Biochemist: How does an antibody grip a surface where greasy methionine and valine side chains sit beside arginines and acidic groups? That is the problem posed by this SCP2 domain-containing protein from Kushneria.

The target sequence is MVDTAPLIAKLHERFDAEAAAGVHETLQLELDEGPRYFVVINDGTLNVQEGNHDAPSVTLMTDTRTFERLINKELSGMQAVMSGKVRARGDIMLASRLTRLFRRRNDA

The starting Fv is VH: QVQLVQSGAEVKKPGSSVKVSCKASGYTFSNHNTSWVRQAPGQGLEWMGRIFADLDIINYAQKFQGRVTITADKSTSTAYMELSSLRSEDTAVYYCARDSLESSQYDAFDYWGQGTTVTVSS VL: QSVLTQPPSASGTPGQRVTISCSGSSSNFGRLDINWYQQLPGTAPKLLIYDNNKRPRGVPDRFSGSKSGTSASLAISGLQSEDEADYYCAAYDRRILEIVFGGGIKLTVL

Co-folded model of the target and the binder:
Amino acid sequence: MVDTAPLIAKLHERFDAEAAAGVHETLQLELDEGPRYFVVINDGTLNVQEGNHDAPSVTLMTDTRTFERLINKELSGMQAVMSGKVRARGDIMLASRLTRLFRRRNDA
Amino acid sequence: QVQLVQSGAEVKKPGSSVKVSCKASGYTFSNHNTSWVRQAPGQGLEWMGRIFADLDIINYAQKFQGRVTITADKSTSTAYMELSSLRSEDTAVYYCARDSLESSQYDAFDYWGQGTTVTVSS
Amino acid sequence: QSVLTQPPSASGTPGQRVTISCSGSSSNFGRLDINWYQQLPGTAPKLLIYDNNKRPRGVPDRFSGSKSGTSASLAISGLQSEDEADYYCAAYDRRILEIVFGGGIKLTVL
């Protein structure tokens, strides 16, 4: 059984509230393992809930290993999509832009 | 104006290799996936793999893993597919196809080459 | 077995509306976006529908696609003799990291 809670906790840890000022977007995350989550970004705040959002701006479908590599910046969003490890529905360019709202833990 | 032009027909012996070329024109080749799809006589379509030349990202269908090599030359806008250890069941028409940027998974083939017939016989 | 399943053949008469089907497993089909191809005899396939129901520029609006449950459909209204061809559904299946095709359906126009 895969525990996805640590991956979700990393989203909160790395969220850049100042970069997210004025941003109003919803990301539906469908991991192959564990529960579904949706991520609401609202003017510098991050809210992550278990379940499905009624009208997400973008949906990402992937496995937990690939999502972890994306969070850790070991795999770019473009590489993940073009290698077929991530499926996206909706505003795929938005998904790419949302990565700028999260920072590396040890940013140089 | 978008065009994919493939190399000519090949007749090969079992155990040999074949390399098919696919020259693209009318678009920025490296911005698209190029896929290879084959069709045996009287049979359906079968995806073999694809390359995204800009980042050199290559995916192979499991059935062909170890026998197929897909490459590209960005300077000539040409994709290549090489199939080794040929058997009679590899007799088919081999197509290259461009993946559309409009589809959600970059997986719809909006332009196709004319096809290259490869015949494997003793 | 097959990720996508199609009946082997269908038929219709000129002017009729026909529907060509494609199905998959209840556990996976919902994750797929279905593309449709027409292959006229002796030619390369041609894209008719992508992402379940979207039509590329230049494809007549008498071709339409839909997806519901474990099935997808390509509908052809105002059937014409030149519609006689093989029709394939296709999708990217992320579980296996492959583009998969249905077995194809031969449409005969009588």
């Amino acid at each position: 059984m895969v525990d996805t809670a640590p991956l979700i906790a990393k989203l909160h840890e790395r969220f850049d509230a100042e970069a997210a000022a004025g941003v109003h977007e919803t990301l539906q995350l469908e991991l192959d393992e564990g529960p579904r989550y949706f991520v609401v970004i609202n003017d510098g705040t991050l809210n992550v809930q278990e379940g499905n959002h009624d009208a997400p701006s973008v949906t990402l479908m992937t496995d937990t290993r690939t999502f972890e590599r994306l969070i850790n910046k070991e795999l770019s969003g473009m590489q993940a999509v073009m290698s077929g490890k991530v499926r996206a529905r909706g505003d795929i360019m938005l998904a790419s832009r949302l990565t700028r709202l999260f920072r590396r833990r040890n940013d140089a | 104006q978008v065009q994919l032009v493939q190399s000519g027909a090949e007749v090969k012996k079992p155990g040999s290799s074949v390399k098919v070329s696919c020259k693209a024109s009318g678009y920025t080749f490296s911005n698209h996936n190029t896929s290879w799809v084959r069709q045996a006589p009287g049979q359906g379509l079968e995806w073999m793999g694809r390359i995204f030349a800009d980042l050199d990202i290559i995916n192979y269908a499991q059935k062909f893993q170890g026998r197929v090599t897909i490459t590209a030359d960005k300077s000539t806008s040409t994709a290549y597919m090489e199939l080794s250890s040929l058997r009679s069941e590899d007799t088919a028409v081999y197509y290259c196809a461009r993946d559309s940027l409009e589809s959600s998974q970059y997986d719809a083939f909006d332009y196709w080459g004319q096809g290259t017939t490869v015949t494997v016989s003793s | 077995q097959s990720v996508l399943t199609q009946p082997p053949s269908a038929s219709g008469t000129p002017g009729q509306r026909v529907t060509i089907s494609c199905s998959g497993s209840s556990s996976n089909f919902g994750r797929l976006d279905i593309n449709w191809y027409q292959q006229l005899p002796g030619t390369a396939p041609k894209l008719l529908i992508y992402d379940n129901n979207k039509r590329p520029r230049g494809v007549p609006d008498r071709f339409s696609g839909s997806k519901s449950g474990t099935s997808a459909s390509l509908a052809i209204s105002g059937l014409q003799s030149e519609d006689e061809a093989d029709y394939y559904c296709a999708a990217y299946d992320r579980r296996i990291l492959e583009i998969v095709f249905g077995g194809g359906i031969k449409l005969t126009v009588l």

Structural biologist: Every structure and binding outcome here is computed, not measured. Numbering runs sequentially along each chain. Antibody residues carry VH or VL, and unlabelled residues are the target's. Each mutant is compared with the reference, the best design so far.

Biochemist: Would VH F to L at position 52, VH L to R at position 55 and VL R to N at position 94 change binding?

Structural biologist: Yes, it is predicted to weaken. In the reference, VH F52 rests on M82, and VH L55 grazes M78 and Q79. VL R94, in CDR-L3, pairs with D32, hydrogen-bonds to the M61 backbone and lies against M61, T62, K85 and V86. The mutant cannot be placed reliably, so its contacts are unknown.

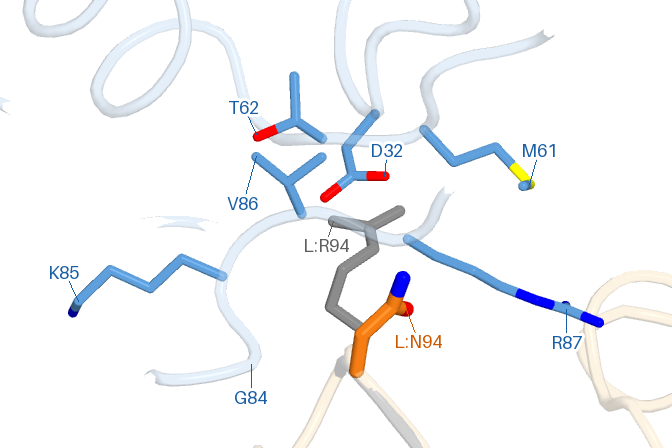
VL R to N at position 94, overlaid on the reference near D32 and M61, with the old side chain gray, the new orange and target residues blue. Each close-up shows one of several predicted models, with close polar atoms joined by dashes; the description keeps to bonds found in a majority of the models.

Biochemist: Would VH I to V at position 57 with VL L to N at position 32 make binding worse or better?

Structural biologist: Worse, by prediction. VH I57 covers Q79, M82 and S83, while VL L32 only brushes R87. No dependable pose emerges, but the shorter valine may cover that helix less well.

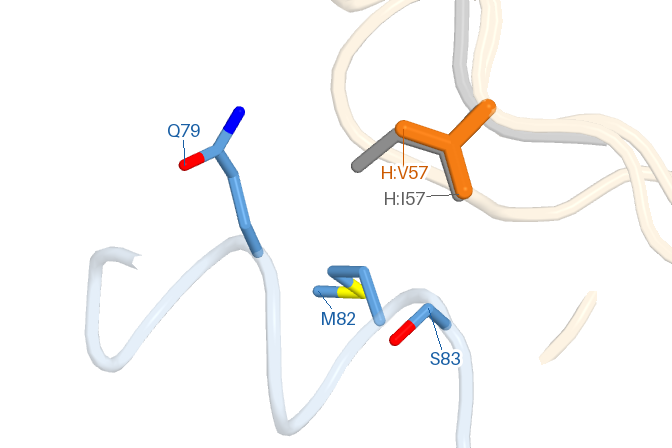
VH I to V at position 57, overlaid near Q79, M82 and S83.

Biochemist: Would VH L to V at position 55, VL R to T at position 31 and VL Y to L at position 92 compromise the hold?

Structural biologist: Yes, the modelled hold loosens. VL R31 forms a salt bridge with D32, and VL Y92 hydrogen-bonds to the G84 backbone. The new arrangement is uncertain, but threonine lacks the charge and leucine the hydroxyl.

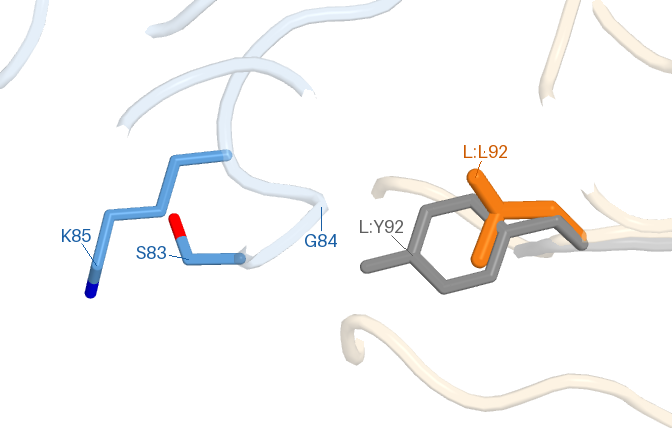
VL Y to L at position 92, overlaid near S83, G84 and K85.

Biochemist: Is VH L to I at position 55, with VL D to E at position 33 and VL L to A at position 97, worth pursuing?

Structural biologist: No, predicted binding is worse. Both leucines touch the target only lightly, whereas VL D33 pairs with R87 and R89. That makes the acid a suspect, though there is no trustworthy pose to check.

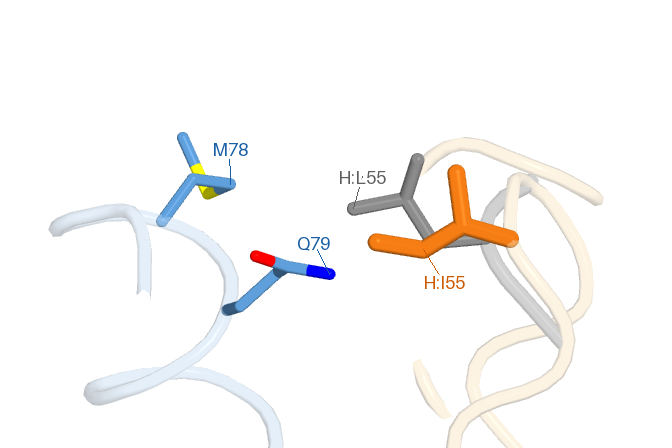
VH L to I at position 55, overlaid near M78 and Q79.

Biochemist: Would VH Q to F at position 105 and VH Y to F at position 106 alter binding?

Structural biologist: Yes, it is expected to weaken. In CDR-H3, VH Q105 leans on R87, and VH Y106 on V81 and M82. Both lose polar groups, but with the mutant's placement unresolved, neither can be singled out.

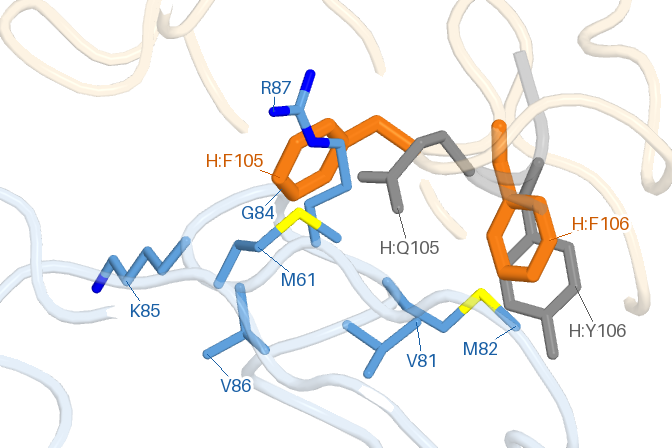
VH Q to F at position 105 and Y to F at position 106, with V81, M82 and R87.

Biochemist: Is VH Y to W at position 106, alone, better or worse?

Structural biologist: Worse, as computed. The larger indole may not fit where tyrosine meets V81 and M82, although no reliable structure confirms that.

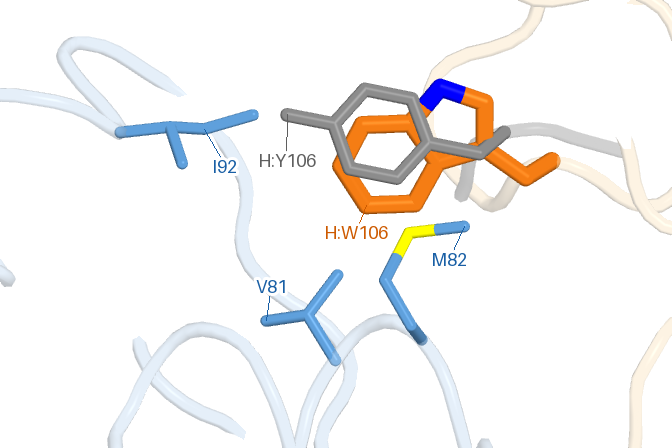
VH Y to W at position 106, with V81, M82 and I92.

Biochemist: Would VL D to E at position 33 compromise the hold by itself?

Structural biologist: Yes, that is the prediction. The charge survives, so the extra methylene may misalign the carboxylate with R87 and R89. Its actual placement is unclear.

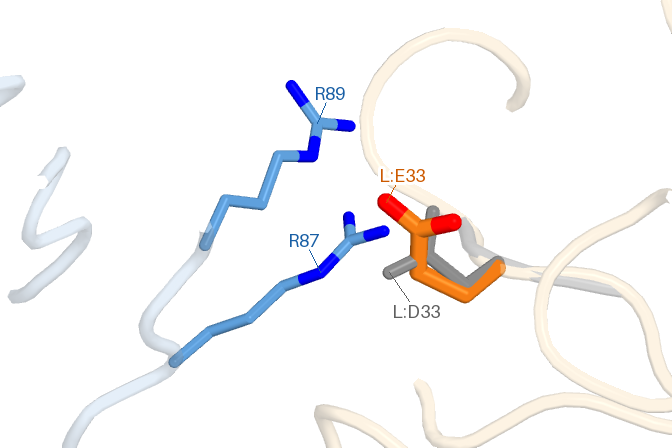
VL D to E at position 33, overlaid near R87 and R89.

Biochemist: Is VH F to L at position 52, with VH L to F at position 55 and VL R to Y at position 94, worth following up?

Structural biologist: No, modelled binding is worse. The ring on M82 and the charge facing D32 both go, and no convincing pose remains. Either loss could matter.

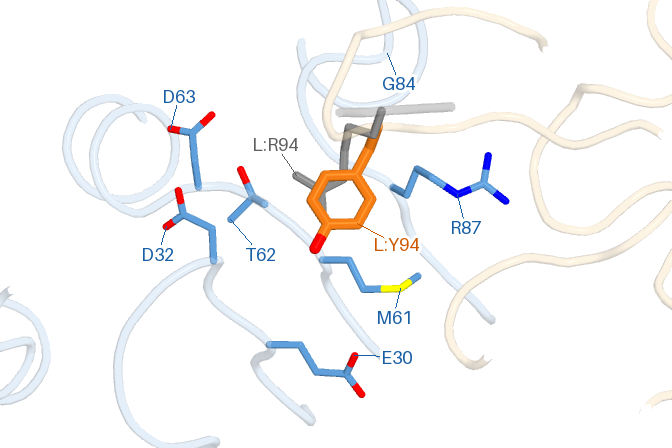
VL R to Y at position 94, with D32, M61 and T62.

Biochemist: Does VL R to D at position 94 alone make any difference?

Structural biologist: Yes, predicted binding weakens. The pose is unsettled, but aspartate would bring a like charge toward D32 and lack arginine's reach along M61 and T62.

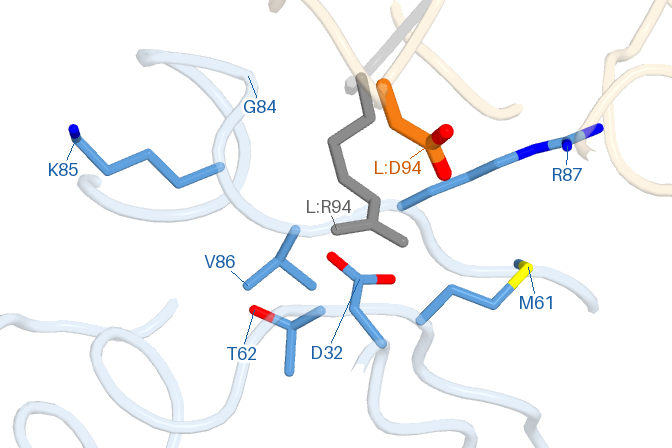
VL R to D at position 94, overlaid near D32, M61 and T62.

Biochemist: Would VH E to Y at position 102 with VH Q to V at position 105 hurt or help?

Structural biologist: It helps predicted binding, and this mutant becomes the reference. VH position 102 has no steady contact before or after, and VH position 105 loses its contact with R87. Framework residue VL K67 no longer sits near R89, possibly easing repulsion, but the contacts otherwise explain little.

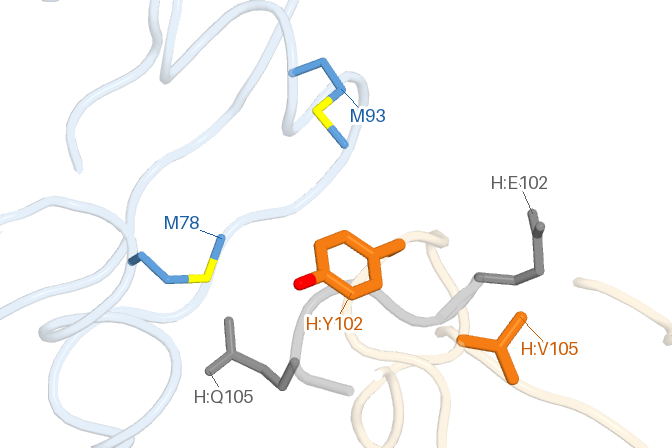
VH Q to V at position 105 and E to Y at position 102, with M78 and M93.

Biochemist: Would VH Y to A at position 102, VL R to T at position 31 and VL L to V at position 97 undermine the grip?

Structural biologist: Yes, predicted binding is far worse. VH Y102 has no steady partner and VL L97 skims G84 and K85, so losing the VL R31 bridge to D32 is a plausible cause. It is not isolated, however, and the mutant has no credible pose.

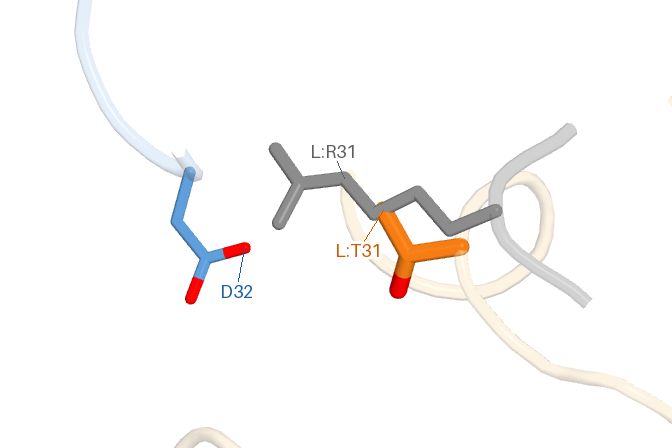
VL R to T at position 31, with D32.

Biochemist: Is VH N to H at position 33 worth pursuing?

Structural biologist: Yes, computed binding improves, and the mutation joins the reference. The CDR-H1 asparagine makes no lasting contact, whereas histidine lies against M82 and hydrogen-bonds to its backbone. A polar ring seems to suit both jobs.

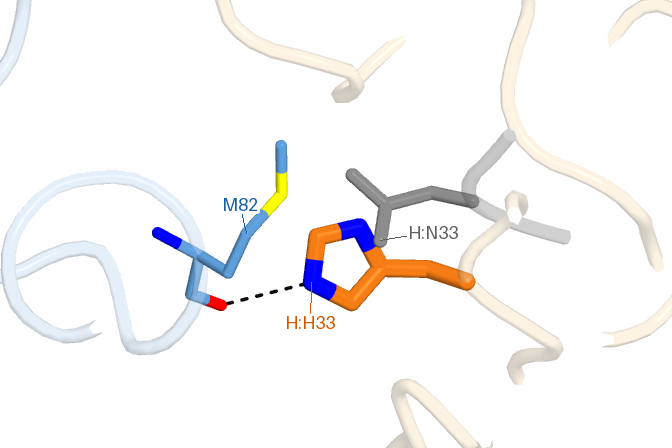
VH N to H at position 33, with M82.

Biochemist: Within VH, would R to Y at position 50, F to A at position 52 and S to Y at position 104 shift binding?

Structural biologist: Yes, it is predicted to be far weaker. VH R50 only grazes the target here, but VH F52 covers M82, and VH S104 hydrogen-bonds to the A88 backbone. Without a reliable pose, I can only suspect lost packing or crowding by tyrosine.

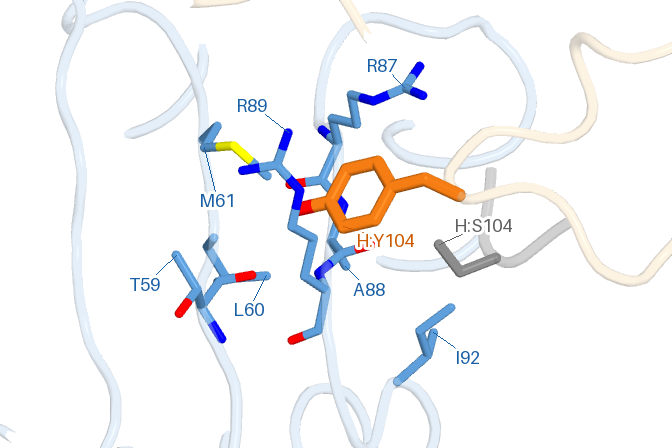
VH S to Y at position 104, overlaid near R87, A88 and R89.

Biochemist: Would VH F to M at position 109, VL G to V at position 30 and VL D to V at position 93 be worse or better?

Structural biologist: Better, by prediction, and all three enter the reference. None contacts the target steadily before or after, so the effect looks indirect. VL Y92 and VL R94 now press against R87. However, VH R50 comes near that like charge, VL D33 loses its bridge to it, VH I57 leaves Q79, and VH N59 loses its bond to S83. This mixed exchange does not clearly explain the gain.

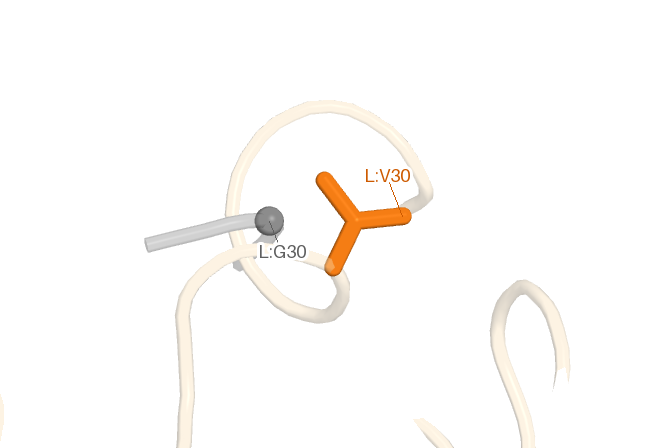
VL G to V at position 30, with no target residue close enough to draw.

Biochemist: Would VH R to Y at position 50 and VH Y to R at position 102 compromise the hold?

Structural biologist: Yes, it is expected to loosen. VH Y50 removes the repulsion with R87 but scarcely meets the target, and VH position 102 still has no steady partner. Contacts with Q79 and S83 return and VL D33 rests on R87, while VL Y92 and VL R94 leave R87 and VL L97 leaves G84. Those losses may outweigh the gains.

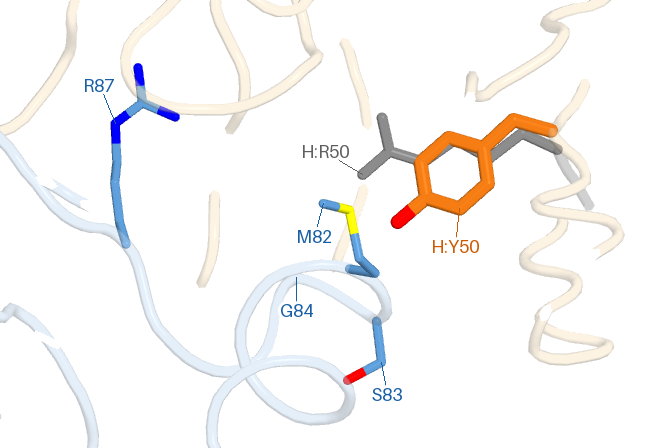
VH R to Y at position 50, with M82, S83, G84 and R87.

Biochemist: Is VH D to Q at position 107 with VL R to D at position 31 worth taking further?

Structural biologist: No, predicted binding is worse. VH D107 forms a salt bridge with R87, which glutamine merely brushes. VL D31 keeps a backbone hydrogen bond to R89 and sheds the like charge near R36. VL D33 also regains its R87 bridge, and the VH R50 repulsion disappears. Since those changes look helpful, losing VH D107 is the likelier cause, though unproven.

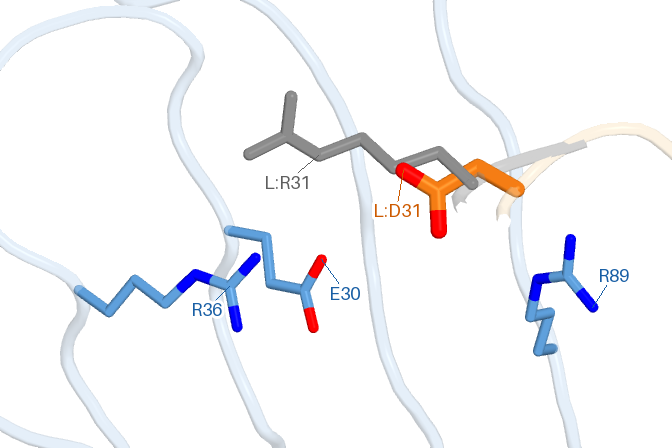
VL R to D at position 31, with E30, R36 and R89.

Biochemist: Which design is best overall?

Structural biologist: The current reference, carrying VH H33, Y102, V105 and M109 with VL V30 and V93. It is predicted to bind far better than the start, with moderate confidence in its interface.

Its sequence is VH: QVQLVQSGAEVKKPGSSVKVSCKASGYTFSNHHTSWVRQAPGQGLEWMGRIFADLDIINYAQKFQGRVTITADKSTSTAYMELSSLRSEDTAVYYCARDSLYSSVYDAMDYWGQGTTVTVSS VL: QSVLTQPPSASGTPGQRVTISCSGSSSNFVRLDINWYQQLPGTAPKLLIYDNNKRPRGVPDRFSGSKSGTSASLAISGLQSEDEADYYCAAYVRRILEIVFGGGIKLTVL

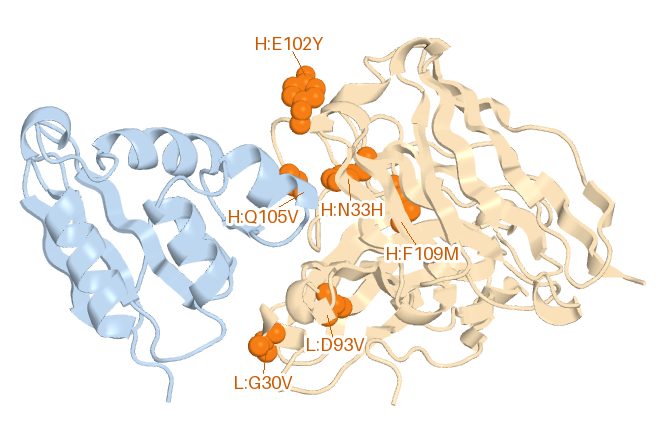
The final complex, with the target pale blue, the binder pale orange and side chains that differ from the start as orange spheres.

Biochemist: So what does this target want?

Structural biologist: The predictions favor rings and hydrophobic side chains around the V81 and M82 helix: VH F52, I57 and V105, with VH H33 adding a backbone hydrogen bond. They favor acids at VH D107 and VL D33 facing R87 and R89 respectively, a tyrosine at VL position 92 reaching the G84 backbone, and a long, positive VL R94 pairing with D32.

Single mutations argue against aspartate at VL position 94, glutamate at VL position 33 and tryptophan at VH position 106. Evidence for keeping VH F52, VH R50 and VL R31 comes only from combined mutations, but it suggests caution about removing an arginine merely because a like charge lies nearby.